The target is a TIGR02436 family protein from Prevotellaceae.

Target sequence: MKELNDNVVVMKSMDFAVRCVRLAKYLRDTHHEYDLASQILCSGTSVGANVREALRGQSRADFRARMNISLREANESQYWLDLLSRVGLISEREYQSLFADCTELCKLLMAIVKSTAQNNVNGTPK

Starting antibody Fv, numbered sequentially along each chain: VH: QVQLVQSGAEVKKPGASVKVSCKAFGYNFLYYLVHWVRQAPGQGLEWVGWIFAKTGKARYAQKFQGRVTMTRDTSISTAYMELSRLRSDDTAVYYCAREKLFVGSAFHSWGQGTMVTVSS VL: DIQMTQSPSSVSASVGDRVTIACQASQYIFGFFNWYQQRPGKAPQLLIYKASYLKSGVPSRFSGSGSGTDFTLTINSLQPEDFATYYCQQSKYSPLTFGGGTKLEIK

Backbone model:
Amino acid sequence: MKELNDNVVVMKSMDFAVRCVRLAKYLRDTHHEYDLASQILCSGTSVGANVREALRGQSRADFRARMNISLREANESQYWLDLLSRVGLISEREYQSLFADCTELCKLLMAIVKSTAQNNVNGTPK
Amino acid sequence: QVQLVQSGAEVKKPGASVKVSCKAFGYNFLYYLVHWVRQAPGQGLEWVGWIFAKTGKARYAQKFQGRVTMTRDTSISTAYMELSRLRSDDTAVYYCAREKLFVGSAFHSWGQGTMVTVSS
Amino acid sequence: DIQMTQSPSSVSASVGDRVTIACQASQYIFGFFNWYQQRPGKAPQLLIYKASYLKSGVPSRFSGSGSGTDFTLTINSLQPEDFATYYCQQSKYSPLTFGGGTKLEIK
């Protein structure tokens, strides 16, 4: 890893995963909500798992592809958080706190994916 | 033993600012919201806002937007509330209270309160 | 903002009495509803959260019930230490809002 952002996204994706584990436990223990708990746990922990896979990539294309998968999981996590708030399983401030963490991850991952995109030098950008 | 210890009473003139502190003991400060709630003499409870200790992000009741700032110092486990452009109807006891996210959405522990008196 | 209308504003009762305090939210709050007790000169203390869950250490003579917008605190067999002011609170939405309080006085 050569960029400072890669260290930051590793730390923040782990922090987000830990918080999703705590949320999933709360949903199961307090609300007996197992299906939505499983969904947010899976997508929320997959963000960091795919970041870790990307760091082991053999090529720039593989790294970008893995980071793009991580971004998809972060976007899916935003959906589950929206749903949990709308159905009254978490408070507005619980939603806002974790959604902000997830949004920051989406921004970081999007920047990483964009910065690793390959441009055609021979006059056809894109 | 969980404890929230607030700074001492303050007497201020209209137009001044006050900064109240709330030092946390006996728990991991980073995992909690700190709420601020005030109570004018003989009156009920009024929510001012919260700050999330881990991120420093805060939300304020609209009534206080533009006059209140909440901050924290994680190295000493202390939250702060600063209220500016004070007026006589800001006279109240100001409480800090903690809420752990994803537990029960309630204020499980409260500070002892800080009396802020605004008078000419 | 969600208004929390608490009634009565005061009640006089004797030790051993059963007391009921009501609180109504102006909107649906999904059970994000709490009761606090405040003794004179002291900070409030959490009594009941999520409408019906007793905080650890709170005597079983206290109970909470309700759903949607209508919530009730019941104190069975009133004790001398129960004479205080009680506040309801919604905690689903910002701003978090409290009822006006119910002062429980000894008869």

All structures and binding effects described here are computed predictions rather than measurements.

## Design 1: light Leu96

The first edit changes light leucine 96 to glutamine, in CDR-L3, where the leucine rests against target Arg93. Per the prediction, the edit appears to compromise binding, and the starting design remains the running best. Glutamine still meets target Arg93, but heavy Phe102 loses contact with target Ile90. A polar amide is probably a poorer neighbour than leucine for the arginine's hydrocarbon stem.

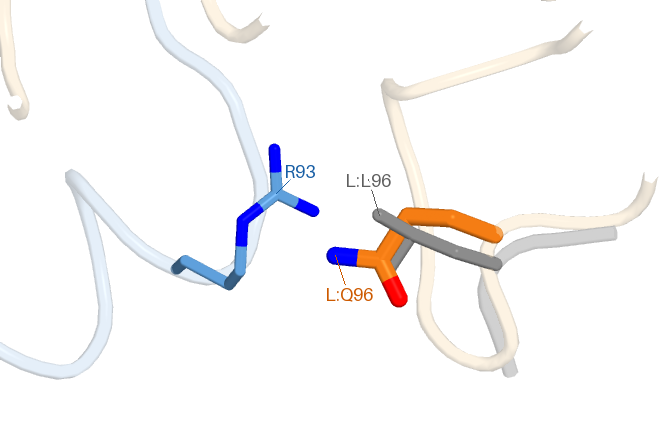
Light leucine 96 to glutamine beside target Arg93, with the old side chain gray, the new one orange and target residues blue. Dashes in these pictures mark polar contacts in a single prediction; some don't hold up in repeat predictions, and the text doesn't count them.

## Design 2: heavy Phe102

Heavy phenylalanine 102 to serine replaces a CDR-H3 residue that lies against target Leu23, Tyr26, Ile90, Glu94 and Leu98, and whose backbone hydrogen-bonds to that glutamate. Given this edit, the model would expect greatly diminished binding, so it is dropped. No reliable arrangement of the complex emerges. Serine is presumably too small to fill this largely hydrophobic patch.

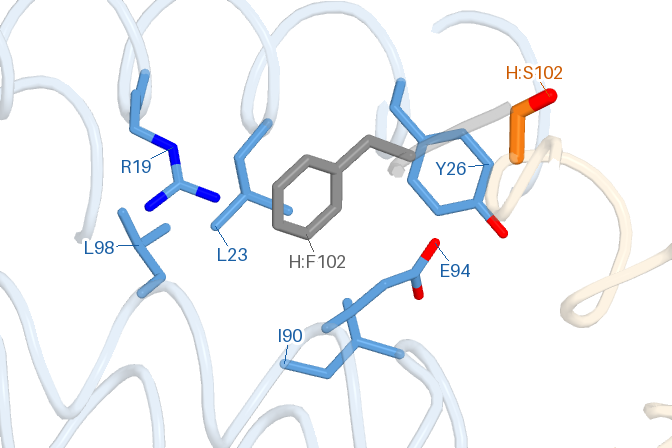
Heavy phenylalanine 102 to serine, overlaid on the earlier pose, with target Leu23, Tyr26, Ile90, Glu94 and Leu98.

## Design 3: heavy Thr55

Heavy threonine 55 to asparagine alters a CDR-H2 position with no consistent target contact. Think of this edit as a predicted upgrade to binding, and it enters the running best. Asparagine makes no lasting contact either, so the contacts do not explain the gain. One possibility is that the loop accommodates it more easily than the β-branched threonine.

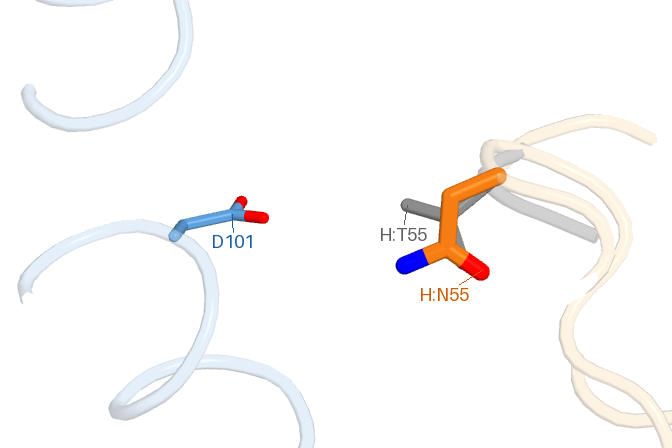
Heavy threonine 55 to asparagine, shown with target Asp101.

## Design 4: heavy Leu101

Heavy leucine 101 to isoleucine moves the branch point of a CDR-H3 side chain that leans on target Glu94. As modelled, the edit appears to weaken binding and is not kept. Isoleucine holds that contact and heavy Ser105 gains a hydrogen bond to the same glutamate, while light Lys50 loses its bond to target His31. Branching nearer the backbone may fit the loop less well.

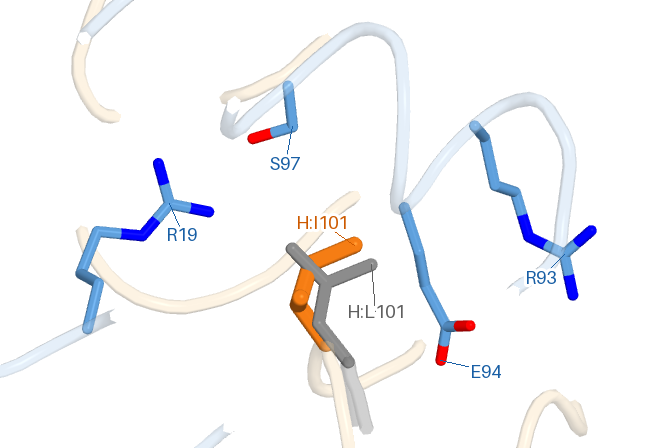
Heavy leucine 101 to isoleucine, with target Arg19, Arg93, Glu94 and Ser97.

## Design 5: heavy Leu33

Heavy leucine 33 to phenylalanine enlarges a CDR-H1 residue that touches target Arg93. Given the larger side chain, the model would expect diminished binding, and leucine stays. The ring reaches target Ser97 as well as Arg93, and heavy Arg59 forms a salt bridge with target Glu92. However, heavy Phe102 loses target Ile90, light Phe30 loses target Val87, and heavy Lys54 approaches the like-charged target Lys12. The bulk seems to unsettle packing elsewhere.

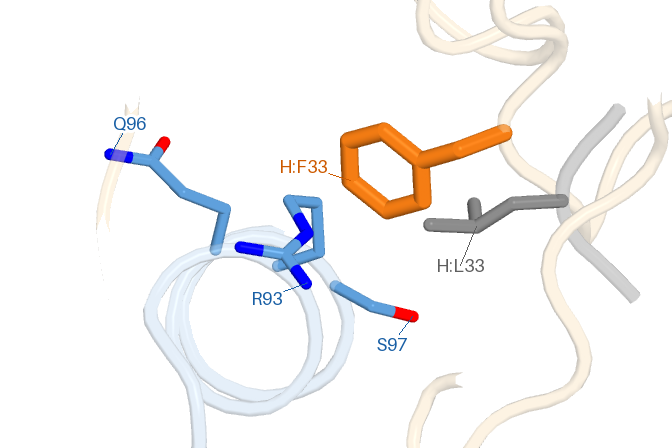
Heavy leucine 33 to phenylalanine, with target Arg93, Gln96 and Ser97.

## Design 6: light Ser91

Light serine 91 to tryptophan changes a CDR-L3 residue whose backbone hydrogen-bonds to target Arg93. This edit amounts to a large downgrade in predicted binding and is discarded. The antibody can no longer be placed on the target with confidence. Although the original bond uses the backbone, a small side chain is probably needed to leave room for the arginine.

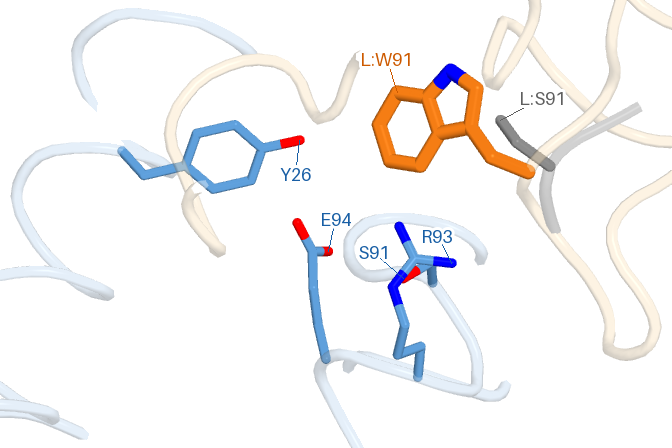
Light serine 91 to tryptophan, with target Tyr26, Ser91, Arg93 and Glu94.

## Design 7: light Phe32

Light phenylalanine 32 to valine replaces a CDR-L1 ring that covers target loop residues Gly88, Ile90 and Ser91. Per the calculation, the edit appears to compromise binding, leaving the running best unchanged. Valine only grazes target Tyr26 and Thr30, and the antibody shifts. Heavy Lys54 gains a salt bridge to target Glu104, but heavy Phe102 loses target Ile90 and its bond to target Glu94. The ring likely helps set the antibody's orientation.

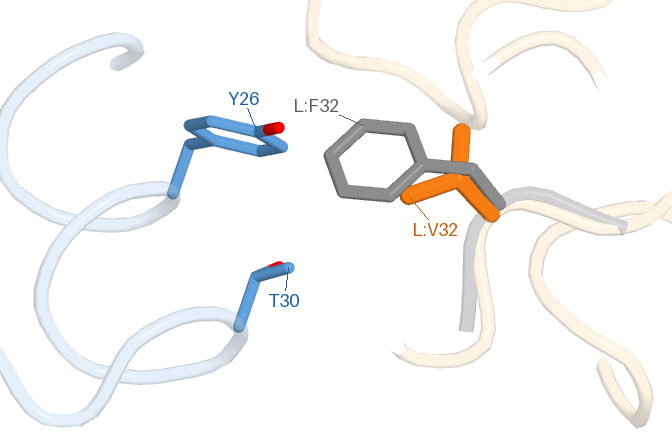
Light phenylalanine 32 to valine near target Tyr26 and Thr30, with the old binder overlaid on the new pose.

## Design 8: light Phe32

Light phenylalanine 32 to tryptophan enlarges the ring lying on target Gly88, Ile90 and Ser91. With this edit, the model would expect weaker binding, so phenylalanine is retained. Tryptophan contacts target Tyr26, Ile90, Ser91 and Glu94 and hydrogen-bonds to the backbone of target Gly88. Meanwhile, heavy Glu99 stops packing against target Arg93, and light Lys50 loses its bond to target His31. The added local contacts may come at the expense of the surrounding fit.

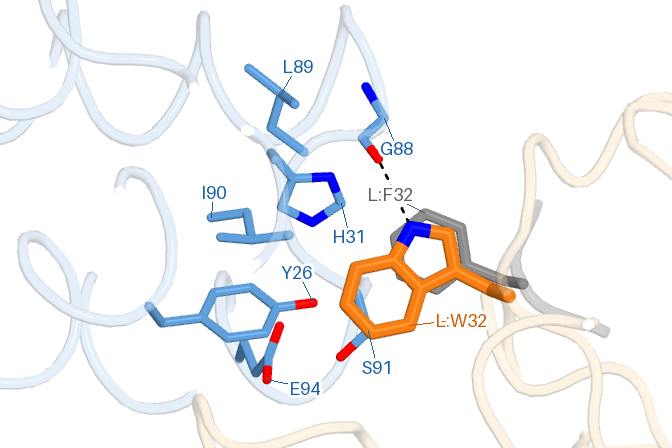
Light phenylalanine 32 to tryptophan, with target Tyr26, Gly88, Ile90, Ser91 and Glu94.

## Design 9: light Lys92

Light lysine 92 to arginine preserves a positive charge in CDR-L3. The lysine hydrogen-bonds to the backbones of target Ser85 and Ile90, while its own backbone pairs with that of target Glu92. Think of the exchange as a predicted downgrade, which is not carried forward. Arginine loses the bond to target Ile90 but keeps the others, and new bonds elsewhere apparently fail to compensate. Lysine's compact ammonium group may bridge the two backbone sites better than a flat guanidinium.

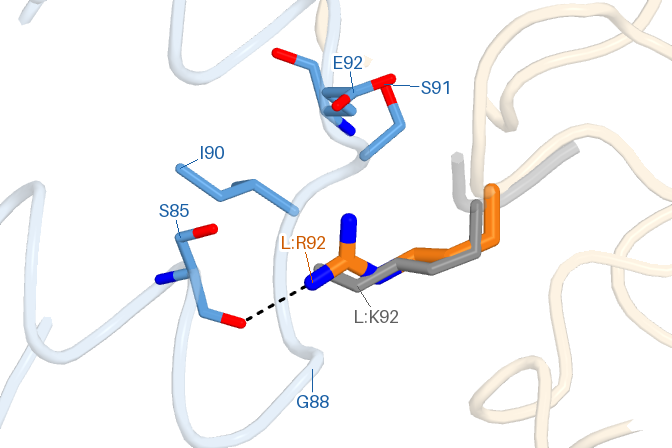
Light lysine 92 to arginine, with target Ser85, Ile90 and Glu92.

## Design 10: light Phe32

Light phenylalanine 32 to asparagine puts a short amide where the ring meets target Gly88, Ile90 and Ser91. In the prediction, the edit appears to compromise binding severely, and it is set aside. Asparagine hydrogen-bonds to target Tyr26 instead, and the antibody moves. Heavy Phe102 loses its bond to target Glu94, and light Phe30 leaves target Val87. A polar contact seems a poor substitute for broad nonpolar cover of this loop.

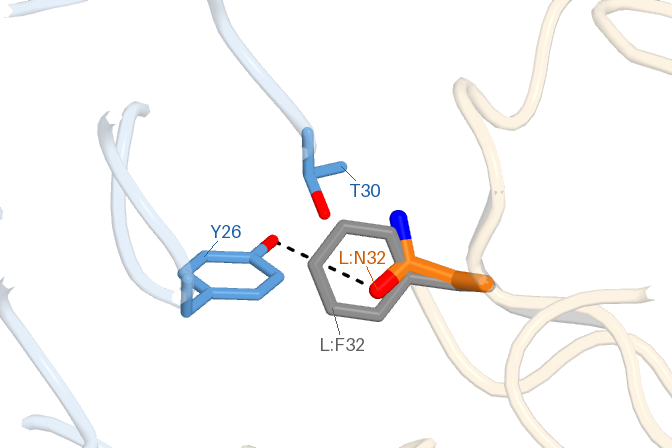
Light phenylalanine 32 to asparagine near target Tyr26 and Thr30, with the old binder overlaid on the new pose.

## Design 11: light Phe32

Light phenylalanine 32 to tyrosine adds a hydroxyl to the ring over target Gly88, Ile90 and Ser91. Given this addition, the model would expect diminished binding, and the running best stands. Tyrosine hydrogen-bonds to target Tyr26 and Glu94 and rests against target Ser91 and Glu94, but gives up target Gly88 and Ile90. Satisfying the hydroxyl may draw the ring off the loop, which suggests that aromatic character alone is insufficient.

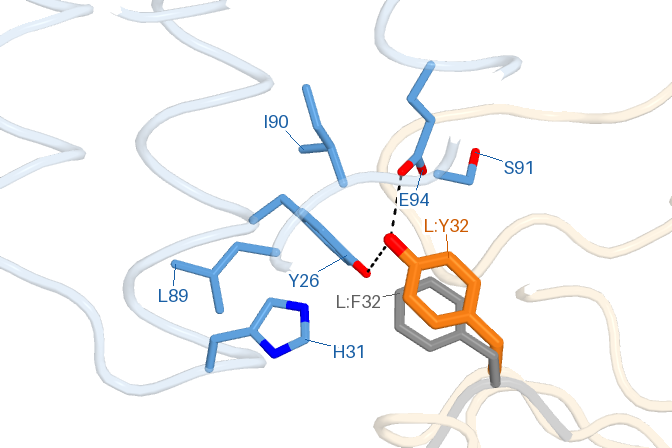
Light phenylalanine 32 to tyrosine near target Tyr26, Ile90, Ser91 and Glu94, with the old binder overlaid on the new pose.

## Design 12: heavy Phe102

Heavy phenylalanine 102 to glycine removes the side chain seated among target Leu23, Tyr26, Ile90, Glu94 and Leu98. This counts as a major downgrade to computed binding and is rejected. As with serine, the prediction settles on no dependable complex. Since glycine adds no polar side chain, the shared cause is probably the missing ring.

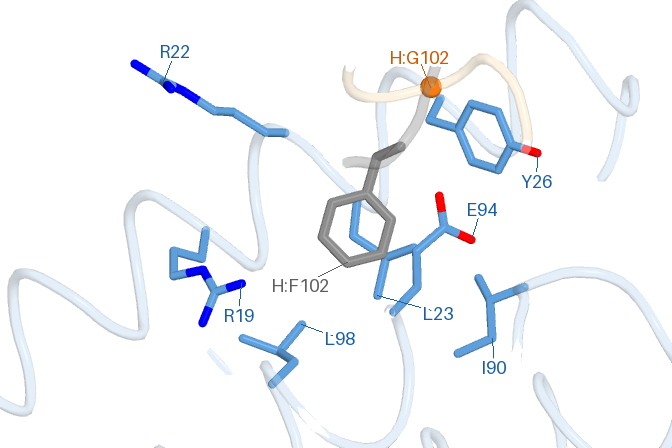
Heavy phenylalanine 102 to glycine, overlaid on the earlier pose, with target Leu23, Tyr26, Ile90, Glu94 and Leu98.

## Design 13: heavy Glu99

Heavy glutamate 99 to tyrosine replaces a CDR-H3 residue that lies against target Arg93 and forms a salt bridge with it, while sitting near the like-charged target Glu94. Per the model, the edit appears to impair binding greatly, so glutamate remains. No trustworthy binding geometry is found. Any relief of repulsion is likely outweighed by the lost salt bridge or the added bulk, effects this edit cannot separate.

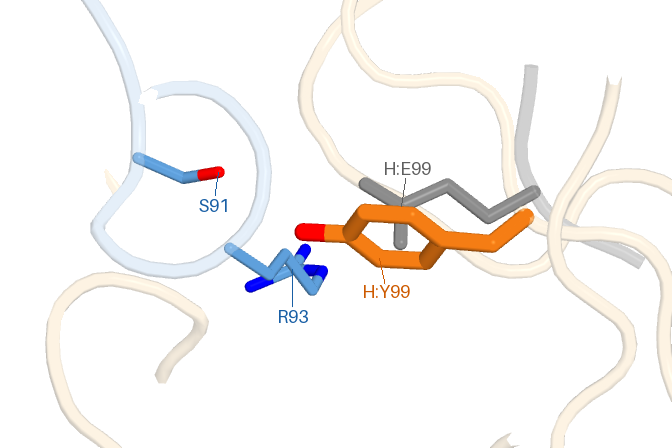
Heavy glutamate 99 to tyrosine, overlaid on the earlier pose, with target Ser91 and Arg93.

## Design 14: heavy Gly104

Heavy glycine 104 to aspartate adds a charged side chain at a CDR-H3 position that only brushes target Tyr26. Given this edit, the model would expect improved binding, and it joins heavy Asn55 in the running best. Aspartate has no persistent target contact, and light Lys50 loses its bond to target His31, so the contacts leave the gain unexplained. Replacing a flexible glycine might steady the loop carrying heavy Phe102.

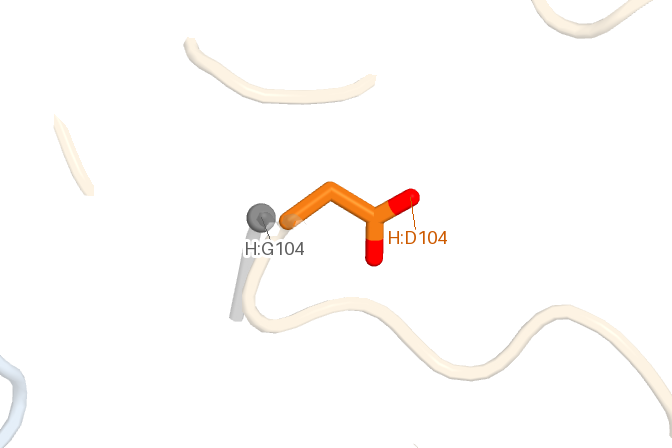
Heavy glycine 104 to aspartate, with no target residue near enough to be drawn.

## Design 15: light Phe30

Light phenylalanine 30 to leucine replaces a CDR-L1 ring resting on target Val87 and Gly88. Think of this edit as roughly neutral for predicted binding, and the running best keeps phenylalanine. Leucine merely skims target His31 and Gly88. Light Lys92 gains contacts with target Gly88, while losses include a salt bridge between heavy Lys57 and target Glu104. These changes may balance, or the ring may contribute little.

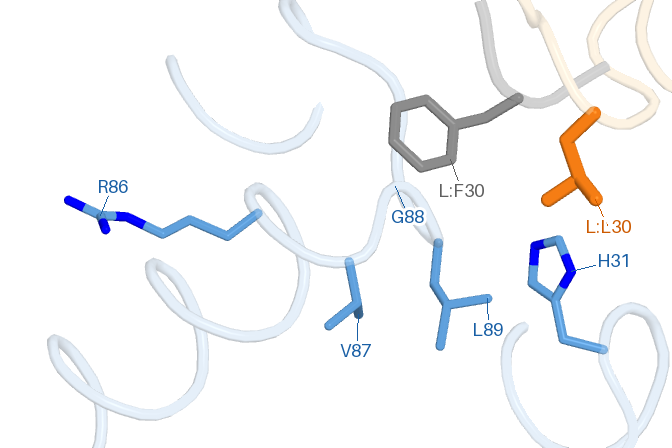
Light phenylalanine 30 to leucine, with target His31, Val87 and Gly88.

## Design 16: heavy Leu101

Heavy leucine 101 to isoleucine returns, now alongside heavy Asp104, with the leucine still touching target Glu94. Per the prediction, the edit again appears to compromise binding and is dropped. Isoleucine keeps the contact, and heavy Tyr31 newly meets target Arg22. These contacts do not account for the decline, but its recurrence in a second background suggests that β-branching suits this position poorly.

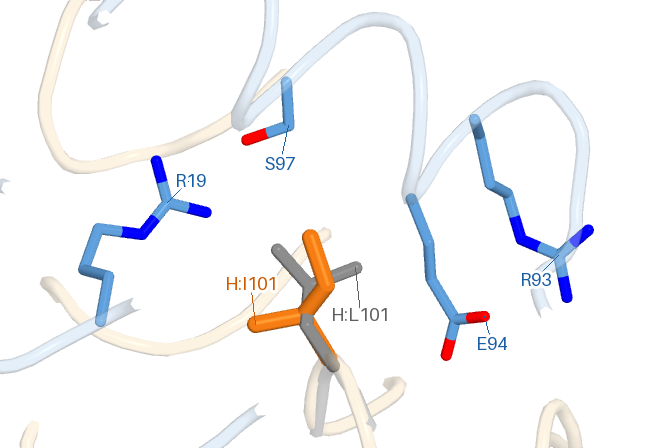
Heavy leucine 101 to isoleucine, shown among target Arg19, Arg93, Glu94 and Ser97.

## Design 17: light Phe30

Light phenylalanine 30 to serine substitutes a small polar residue for the ring on target Val87 and Gly88. Given this edit, the model would expect essentially unaltered binding, and it is not adopted. Serine makes only glancing contact with target Gly88. Heavy Leu101 and light Ser91 gain contacts with target Arg93, while light Phe32 loses target Gly88 and light Lys92 its bond to target Ser85. Together with the leucine result, this implies that the ring is dispensable.

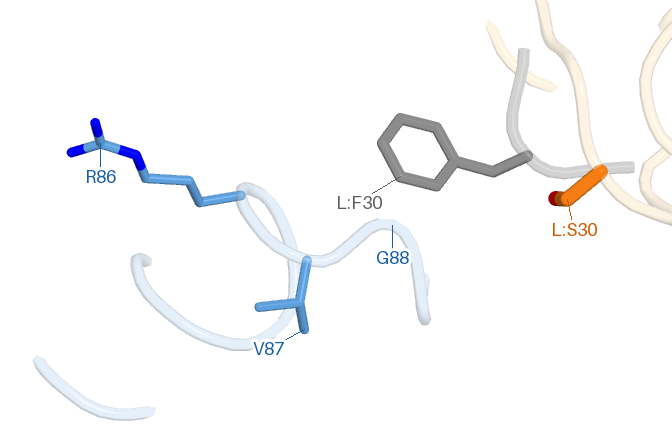
Light phenylalanine 30 to serine, with target Arg86, Val87 and Gly88.

## The resulting design

The overall best is design 14, which carries heavy threonine 55 to asparagine and heavy glycine 104 to aspartate. It is predicted to bind better than the start, with a confidently modelled interface.

Final sequence: VH: QVQLVQSGAEVKKPGASVKVSCKAFGYNFLYYLVHWVRQAPGQGLEWVGWIFAKNGKARYAQKFQGRVTMTRDTSISTAYMELSRLRSDDTAVYYCAREKLFVDSAFHSWGQGTMVTVSS VL: DIQMTQSPSSVSASVGDRVTIACQASQYIFGFFNWYQQRPGKAPQLLIYKASYLKSGVPSRFSGSGSGTDFTLTINSLQPEDFATYYCQQSKYSPLTFGGGTKLEIK

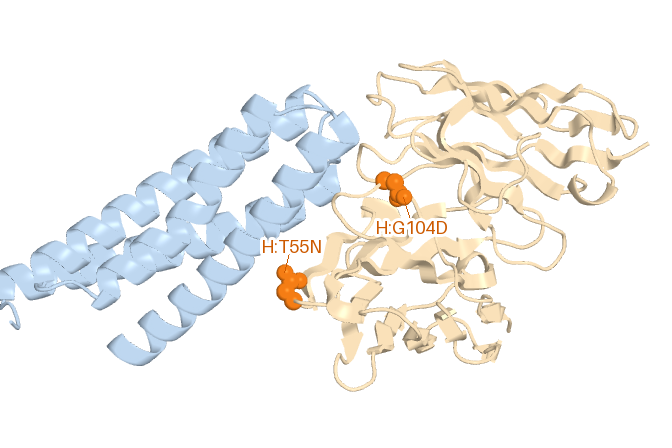
The final complex, with the target pale blue, the binder pale orange and the side chains that differ from the start as orange spheres.

The predictions favor a binder that surrounds target Arg93. Heavy Glu99 supplies the opposite charge, heavy Leu33, heavy Trp50 and light Leu96 provide nonpolar walls, and the small light Ser91 offers a backbone hydrogen bond. They also favor phenylalanine at heavy 102, on the patch around target Leu23, Tyr26 and Leu98, and at light 32, over target Gly88, Ile90 and Ser91. Lysine is preferred to arginine at light 92 for bonding to the target backbone, and leucine to isoleucine at heavy 101.

The predictions disfavor extra bulk around target Arg93, glutamine at light 96, loss of the heavy Phe102 ring, and smaller, larger or more polar replacements for light Phe32, even those that add contacts. Light 30 tolerates smaller residues. Both predicted gains arise where the new side chain has no consistent target contact, so the favored course is to preserve the central contacts and vary the loop positions around them.